Biochemist: The target is a type II toxin-antitoxin system RelE/ParE family toxin from Bacteroidota: MADYAFLFVPIAANEYEEAFRWYEEKSVIAADGFIVAVQEAVNAVCTHPERYRNTYKNLRELTLKKYPFNLIYYIDELNKLIIIVSIYHHKRNPRRKYTKKR

The starting antibody Fv, numbered sequentially along each chain, is: VH: QVQLVQSGSEVKKPGASVTVSCKASGYISRSSLIHWVRQAPGQGLEWIGWIFVSNGVTNYGQKFEDRVSMTRETSISTAYMELRSLRSDDTAVYYCLTTDYLTFTQENYWGQGTLVTVSS VL: DIQMTQSPSTLSASVGDRVTITCRASQTVSIFLAWYQQKPGKAPNILIYKASTLHNGVPARFSGGGSGTEFTLTISGLQPDDFATYYCQQYNTLQWTFGQGTKVEIK

Modelled complex:
């Protein structure tokens, strides 16, 4: 099967780093687990890009294991590329998770 | 720690092509990109494009889109940039550099640069 | 696309001086701006990313500020090693753009 590559847009990379730092201040074990959860979610999406629910326009999302965050992405099928647009906490305003950056 | 080593300098005539190589050590992430940036003598930095190492997907600057090709050979951890139809204003030092979003260290490792001279 | 304009193009300073370099973007780049230092014959080295975050190993005398379209790099207490050319770079988009550079010369 063809593997997709992935790319975090800058705002998503910043959200990821901020969440990681927040957990790091609380517990190194929680922070390490968060990295693993993100890596597992990215791998799942890159393996089965269409498996997860289309929730807004061309955006899809899945929930991280054990963490209250969703990974939001779209598929560039021509380039076999997954564009991760947000890593979003469940308690945040839903409209903010769809803020576009291009 | 990633180290990028580029091929040696080149002297070319106008109309020719040049290929610059960039070999990486310890380079394994699915999110890793190799960027190419050039610098003409006495001038600033100019981004040329990037390639995903994992699958070879590319994104080129508009100025270079019809003259540049970026490839990689994963078995030897090497990326390549070919610039075709050379002109005298393509004389520059060409750099490769890598980035990786997932490590949060802003992995920003540059090769040593490759001087390409296009003499009329 | 997004143009990055630095000022000044050249500045002369003495060891111990405080210098400030500005970078303006033609449209917002949020906080996704990096600063690089380059010495003659060498590749650039990143100093700052996310507008104000120092890269590991960068001396504390370097600081960055700004957001949106206006950014600064400040060197407090200039050292002999700091005489170099400095570039800003936006990475808010997947197509990078650099400022034209600011050369910091010894007075």
């Amino acid at each position: 099967m063809a593997d997709y590559a992935f790319l975090f847009v800058p705002i998503a990379a910043n959200e990821y780093e901020e969440a990681f730092r927040w957990y790091e201040e609380k517990s190194v074990i929680a922070a390490d687990g968060f990295i693993v959860a993100v890596q597992e979610a990215v791998n799942a999406v890159c393996t089965h890009p269409e498996r997860y629910r289309n929730t807004y326009k061309n955006l899809r999302e899945l929930t991280l294991k054990k963490y209250p965050f969703n990974l939001i992405y779209y598929i560039d099928e021509l380039n076999k590329l997954i564009i991760i647009v947000s890593i979003y906490h469940h308690k945040r305003n839903p409209r903010r998770k769809y803020t576009k950056k291009r | 720690q990633v180290q990028l080593v580029q091929s040696g300098s080149e002297v070319k005539k106008p109309g020719a092509s040049v290929t610059v190589s960039c070999k990486a050590s310890g380079y394994i992430s699915r999110s890793s990109l190799i960027h190419w940036v050039r610098q003409a003598p006495g001038q600033g930095l100019e981004w040329i494009g990037w390639i995903f190492v994992s699958n070879g997907v590319t994104n080129y600057g508009q100025k270079f889109e019809d003259r540049v090709s970026m490839t990689r050979e994963t078995s030897i951890s090497t990326a390549y940039m070919e610039l075709r139809s050379l002109r005298s204003d393509d004389t520059a030092v060409y750099y490769c550099l890598t980035t990786d979003y997932l490590t949060f260290t802003q992995e920003n490792y540059w090769g040593q640069g490759t001087l390409v001279t296009v003499s009329s | 696309d997004i143009q990055m304009t630095q000022s000044p193009s050249t500045l002369s300073a003495s060891v111990g001086d405080r210098v400030t370099i500005t970078c303006r973007a033609s449209q917002t780049v949020s906080i996704f701006l990096a600063w690089y230092q380059q010495k003659p014959g060498k590749a650039p080295n990143i100093l700052i990313y996310k507008a104000s975050t120092l890269h590991n190993g960068v001396p504390a005398r370097f600081s960055g500020g700004g957001s949106g379209t206006e950014f600064t790099l400040t060197i407090s207490g200039l050292q002999p090693d700091d005489f170099a050319t400095y570039y800003c770079q936006q990475y808010n988009t997947l197509q990078w753009t650099f400022g034209q550079g600011t050369k910091v010369e010894i007075k």

Structural biologist: All structures and binding effects here are computed, not measured.

Biochemist: Is H:V53P with H:N55R likely to hurt the interaction?

Structural biologist: No, it should help, and this becomes the parent sequence. In CDR-H2, H:N55 hydrogen-bonds to the backbone of target K80; the longer arginine reaches the D3 backbone and A5 instead. Position H:53 makes no steady contact either way, and H:S31 loses F6. Neither substitution can be credited alone.

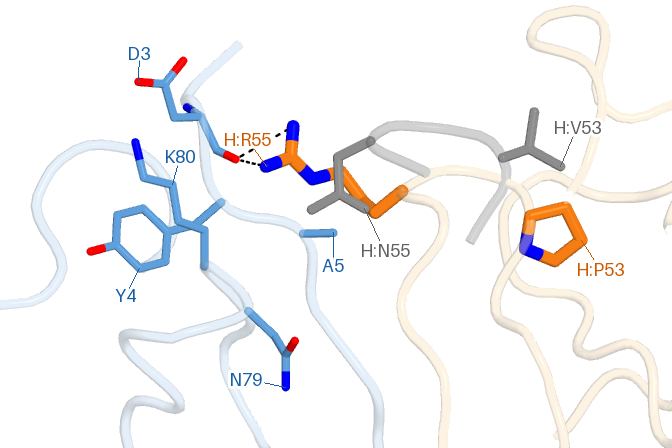
H:N55R and H:V53P near target D3, A5 and K80, with old side chains gray, new ones orange and target residues blue. Each close-up shows one of several predicted models, with close polar atoms joined by dashes; a bond that most other predictions lack is treated as absent in the text.

Biochemist: How does L:Y91L fare against the parent sequence?

Structural biologist: Worse, by prediction. This CDR-L3 tyrosine rests against target P10, and aromatic rings often suit proline. The mutant cannot be placed reliably, so its contacts are unknown.

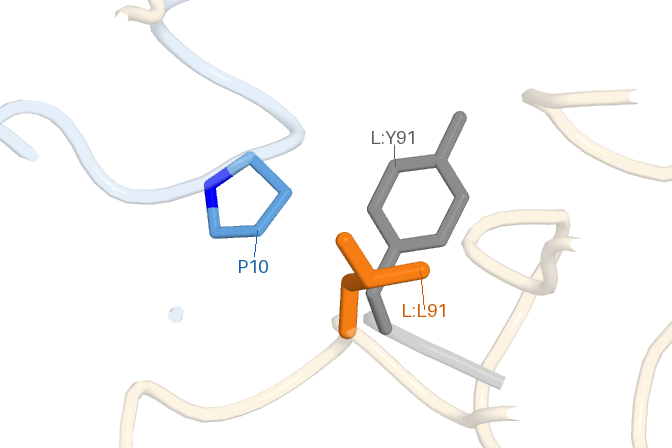
L:Y91L beside target P10.

Biochemist: Does combining H:R55Q, H:V57L and L:L94P improve affinity?

Structural biologist: No, predicted affinity drops sharply. In the parent sequence, H:R55 holds D3 and A5, H:V57 meets N79 and L81, and L:L94 grazes P10 and R102. No trustworthy arrangement emerges for the mutant, and blame cannot be divided.

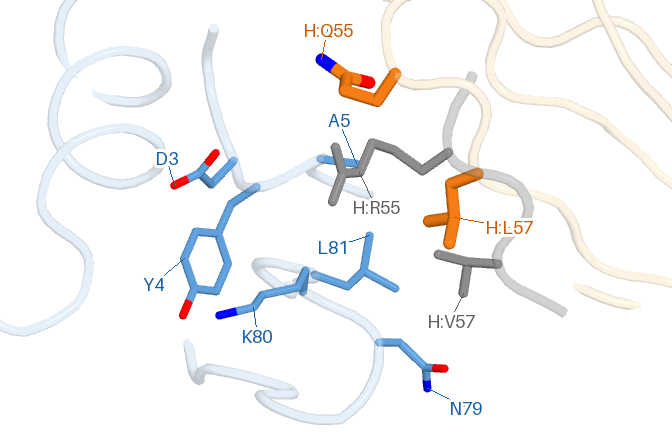
H:R55Q and H:V57L near target D3, A5, N79 and L81.

Biochemist: How does binding shift with H:F104A?

Structural biologist: It hardly shifts in the prediction, so the parent sequence stays. The CDR-H3 ring lies against Y16, E17 and F20 on a target helix; alanine meets N14 instead. H:L102 also loses F6, and L:K50 its salt bridge to E17. The contacts don't explain this tolerance.

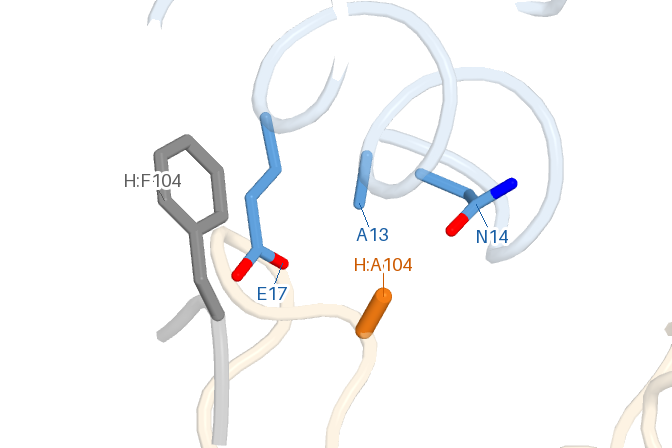
H:F104A near target A13, N14 and E17, with the old binder laid onto the new pose.

Biochemist: Would you keep or drop H:V57Y with L:N92M?

Structural biologist: Drop it; predicted binding suffers badly. H:V57 sits against N79 and L81, while L:N92 skims P10 and R102. Tyrosine may crowd the valine's site, but the mutant has no dependable pose, and either substitution could be responsible.

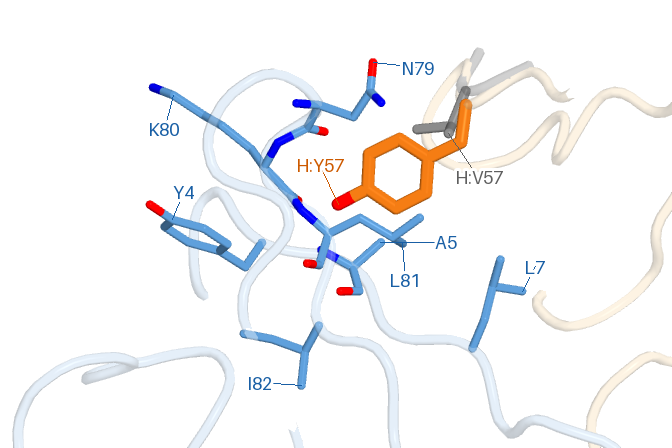
H:V57Y, laid onto the earlier design's pose, near target N79 and L81.

Biochemist: True or false: L:L94K would boost affinity.

Structural biologist: False; predicted affinity falls steeply. This CDR-L3 leucine only brushes P10 and R102. A positive charge may be unwelcome near proline and arginine, though the mutant's placement is too uncertain to tell.

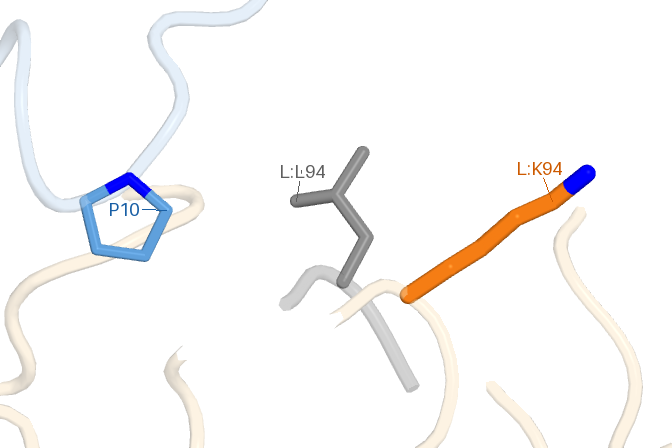
L:L94K, laid onto the earlier design's pose, beside target P10.

Biochemist: Is H:F52L likely to hurt the interaction?

Structural biologist: No, it should help, and it carries forward. The CDR-H2 phenylalanine leans on A5 and L81 in the target's strands, whereas leucine just grazes L81. Reduced contact doesn't explain a gain; perhaps the smaller hydrophobe fits more easily.

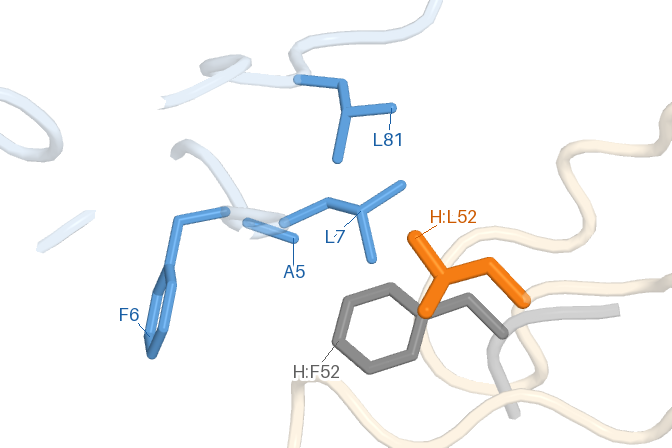
H:F52L near target A5, F6, L7 and L81.

Biochemist: How does L:Y91L fare in this new parent sequence?

Structural biologist: Again it is predicted to fare worse. Tyrosine lies against P10, but leucine scarcely reaches it, suggesting that the broad ring matters.

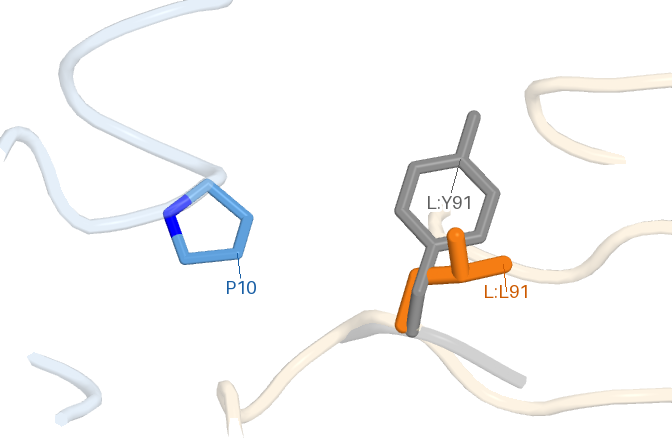
L:Y91L next to target P10.

Biochemist: Does L:K50A improve affinity?

Structural biologist: No, computed affinity drops sharply. The CDR-L2 lysine forms a salt bridge with E17; alanine only brushes N14, although H:Y101 gains F8. Losing the charge pair plausibly contributes, but H:F104A loses it without penalty, so the lysine probably offers something more.

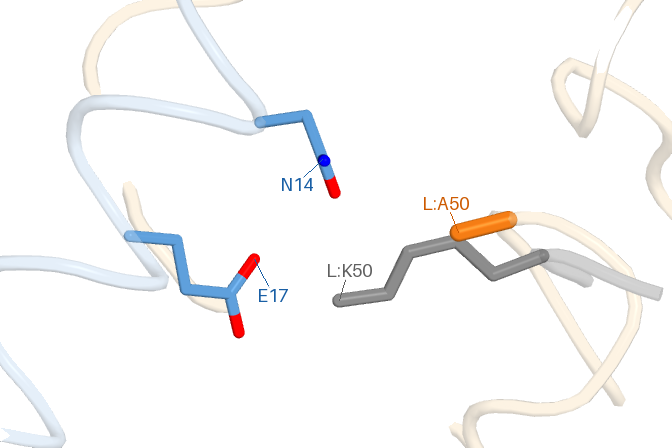
L:K50A near target N14 and E17.

Biochemist: How does binding shift with H:S54D?

Structural biologist: Upward in the prediction, giving a new parent sequence. The CDR-H2 serine has no steady contact, whereas aspartate settles against A5 and neighboring H:R55 lies closer against D3. Aspartate forms no salt bridge with the target, so better loop seating may be the reason.

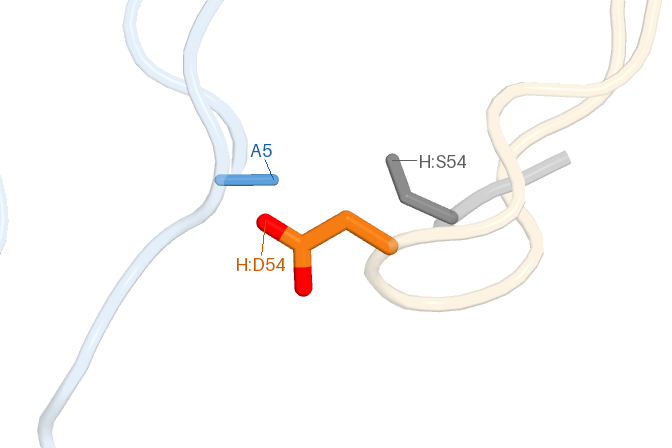
H:S54D beside target A5.

Biochemist: Keep or drop H:L52N, H:R55K and L:F32L together?

Structural biologist: Drop them; predicted binding is far weaker. H:L52 now rests on L7, while polar asparagine merely skims A5 and F6. Lysine retains the D3 backbone bond, and L:L32 retains P10, I11 and N14. However, the pose shifts and L:K50 loses a hydrogen bond to N14. Lost hydrophobic contact with L7 is one possible cause.

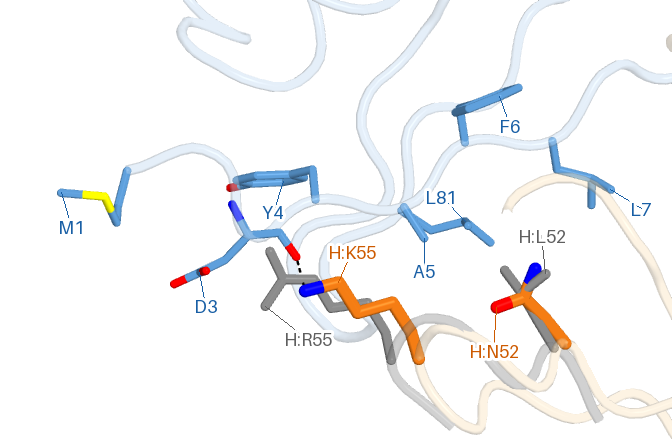
H:R55K and H:L52N near target D3, Y4, A5, F6 and L7.

Biochemist: True or false: L:S30D with L:L94Y would boost affinity.

Structural biologist: True, predicted affinity rises, and both carry forward. In CDR-L1, aspartate replaces a serine lacking steady contact and pairs with target K100. Where L:L94 grazes L7, tyrosine covers L7 and F8 and hydrogen-bonds to the F8 backbone. Its ring and hydroxyl suit a hydrophobic strand with an accessible backbone, but either substitution could supply the gain.

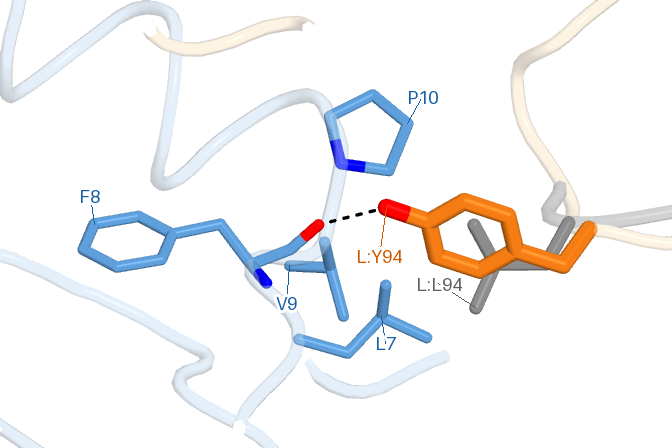
L:L94Y near target L7, F8, V9 and P10.

Biochemist: Is H:Y101P likely to hurt the interaction?

Structural biologist: No, it probably stays the same, and tyrosine remains. Both residues make only glancing contact with A13 in these models, so this CDR-H3 position may have little to lose here.

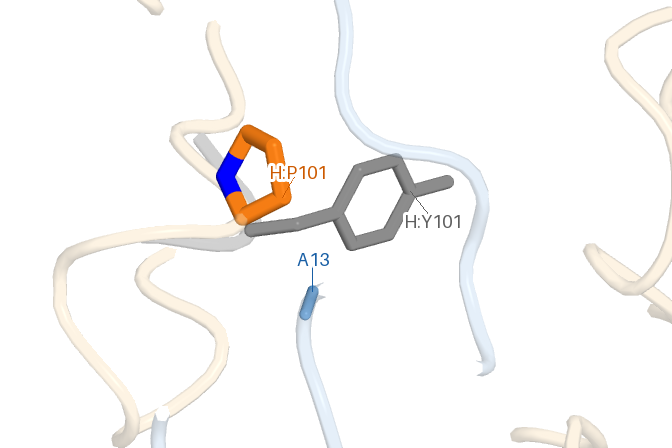
H:Y101P beside target A13.

Biochemist: How does the mutant with H:R55N, L:H55Q and L:N92L fare?

Structural biologist: Better, as predicted, and it becomes the parent sequence. The restored H:N55 keeps A5 and trades the D3 backbone bond for one to the N79 backbone. L:L92 meets hydrophobic I11, where asparagine only skims P10 and R102. Position L:55 has no steady contact either way. H:Y101 gains L7, while L:K50 loses its N14 bond. The added hydrophobic contact may help, but no substitution is isolated.

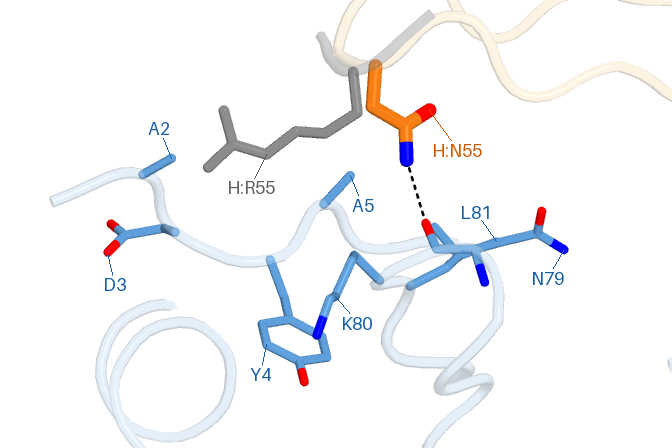
H:R55N near target D3, A5 and N79.

Biochemist: Does H:Y101F with L:F32M improve affinity?

Structural biologist: No, predicted affinity is steady, so neither is kept. H:Y101 now lies on L7 and F8 and bonds to the F8 backbone; phenylalanine loses that bond but adds F6. In CDR-L1, methionine keeps I11 and N14 but loses P10. H:L102 swaps A13 for F6. Gains and losses may cancel.

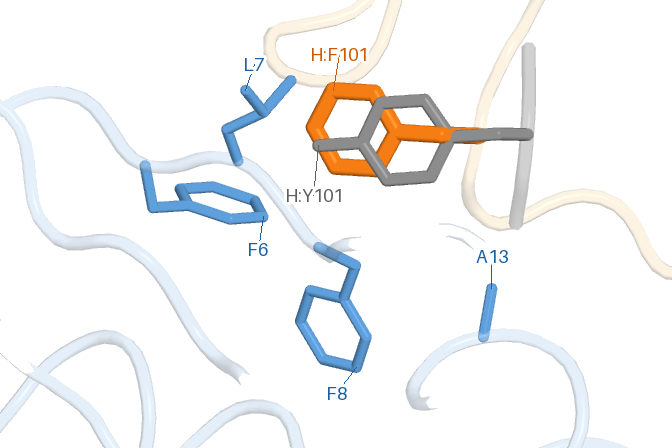
H:Y101F near target F6, L7, F8 and A13.

Biochemist: How does binding shift with H:Y101N, L:I31T and L:F32E?

Structural biologist: Far downward in the prediction. H:N101 keeps L7 and the backbone bond but loses packing against F8. L:T31 gives up a faint N14 contact, and H:L102 loses A13. L:E32 hydrogen-bonds to N14 but abandons P10 and I11. Polar bonds seem a poor substitute for hydrophobic cover here, though individual effects are unresolved.

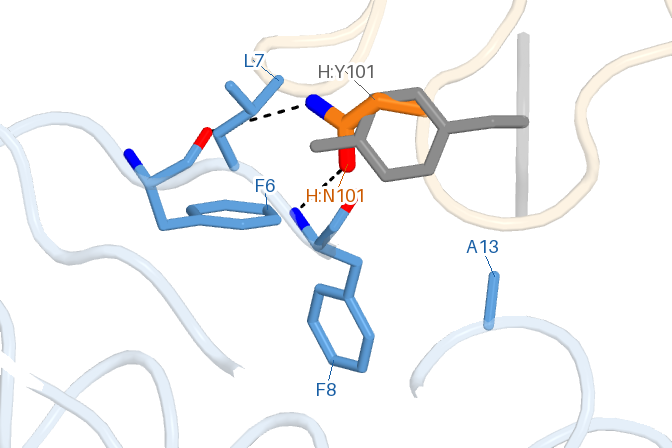
H:Y101N near target F6, L7, F8 and A13.

Biochemist: Keep or drop H:L102F, H:F104P and L:T93N together?

Structural biologist: Drop them; predicted binding suffers. H:L102 meets F8, A13 and Y16; phenylalanine reaches F6, F8, Q39 and V42, and its backbone bonds to Y16. H:P104 keeps Y16 and F20 but trades E17 for I35, and L:N93 loses the threonine's R102 contact. H:L52 gains L7 and L:Y49 bonds to E17, but H:Y101 leaves L7 and F8 for A13. The rearrangement may cost more than the new contacts return.

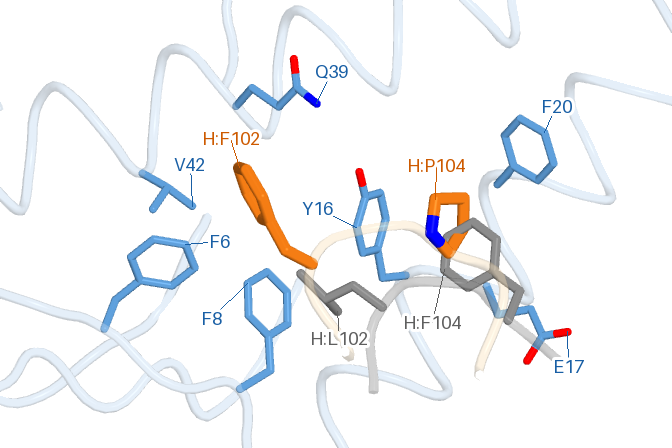
H:L102F and H:F104P near target F6, F8, Y16, E17, F20, Q39 and V42.

Biochemist: Which design is best overall?

Structural biologist: The one carrying H:F52L, H:V53P, H:S54D, L:S30D, L:H55Q, L:N92L and L:L94Y, with H:N55 restored. It is predicted to bind far better than the start, with a confidently modelled interface: VH: QVQLVQSGSEVKKPGASVTVSCKASGYISRSSLIHWVRQAPGQGLEWIGWILPDNGVTNYGQKFEDRVSMTRETSISTAYMELRSLRSDDTAVYYCLTTDYLTFTQENYWGQGTLVTVSS VL: DIQMTQSPSTLSASVGDRVTITCRASQTVDIFLAWYQQKPGKAPNILIYKASTLQNGVPARFSGGGSGTEFTLTISGLQPDDFATYYCQQYLTYQWTFGQGTKVEIK

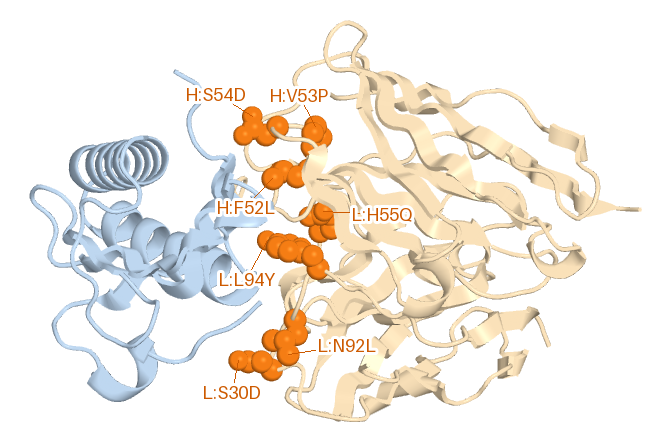
The whole final complex, with the target pale blue, the binder pale orange and side chains differing from the start as orange spheres.

Biochemist: What does this target want from a binder?

Structural biologist: The predictions favor hydrophobic cover from L7 to I11, supported by backbone hydrogen bonds. L:Y94 and H:Y101 supply both along the strand, L:Y91 suits P10, and L:F32 and L:L92 cover I11. On the helix, they favor lysine at L:50, opposite E17. H:L102 and H:F104 contact Y16, although the H:F104 ring appears dispensable. Near A5 and N79, they favor leucine at H:52, aspartate at H:54 and a backbone-bonding residue at H:55.

They disfavor leucine at L:91, alanine at L:50 and lysine at L:94. With less certainty, since the evidence comes from combinations, they argue against enlarging H:V57 or H:L102, and against asparagine at H:52 or H:101 and glutamate at L:32.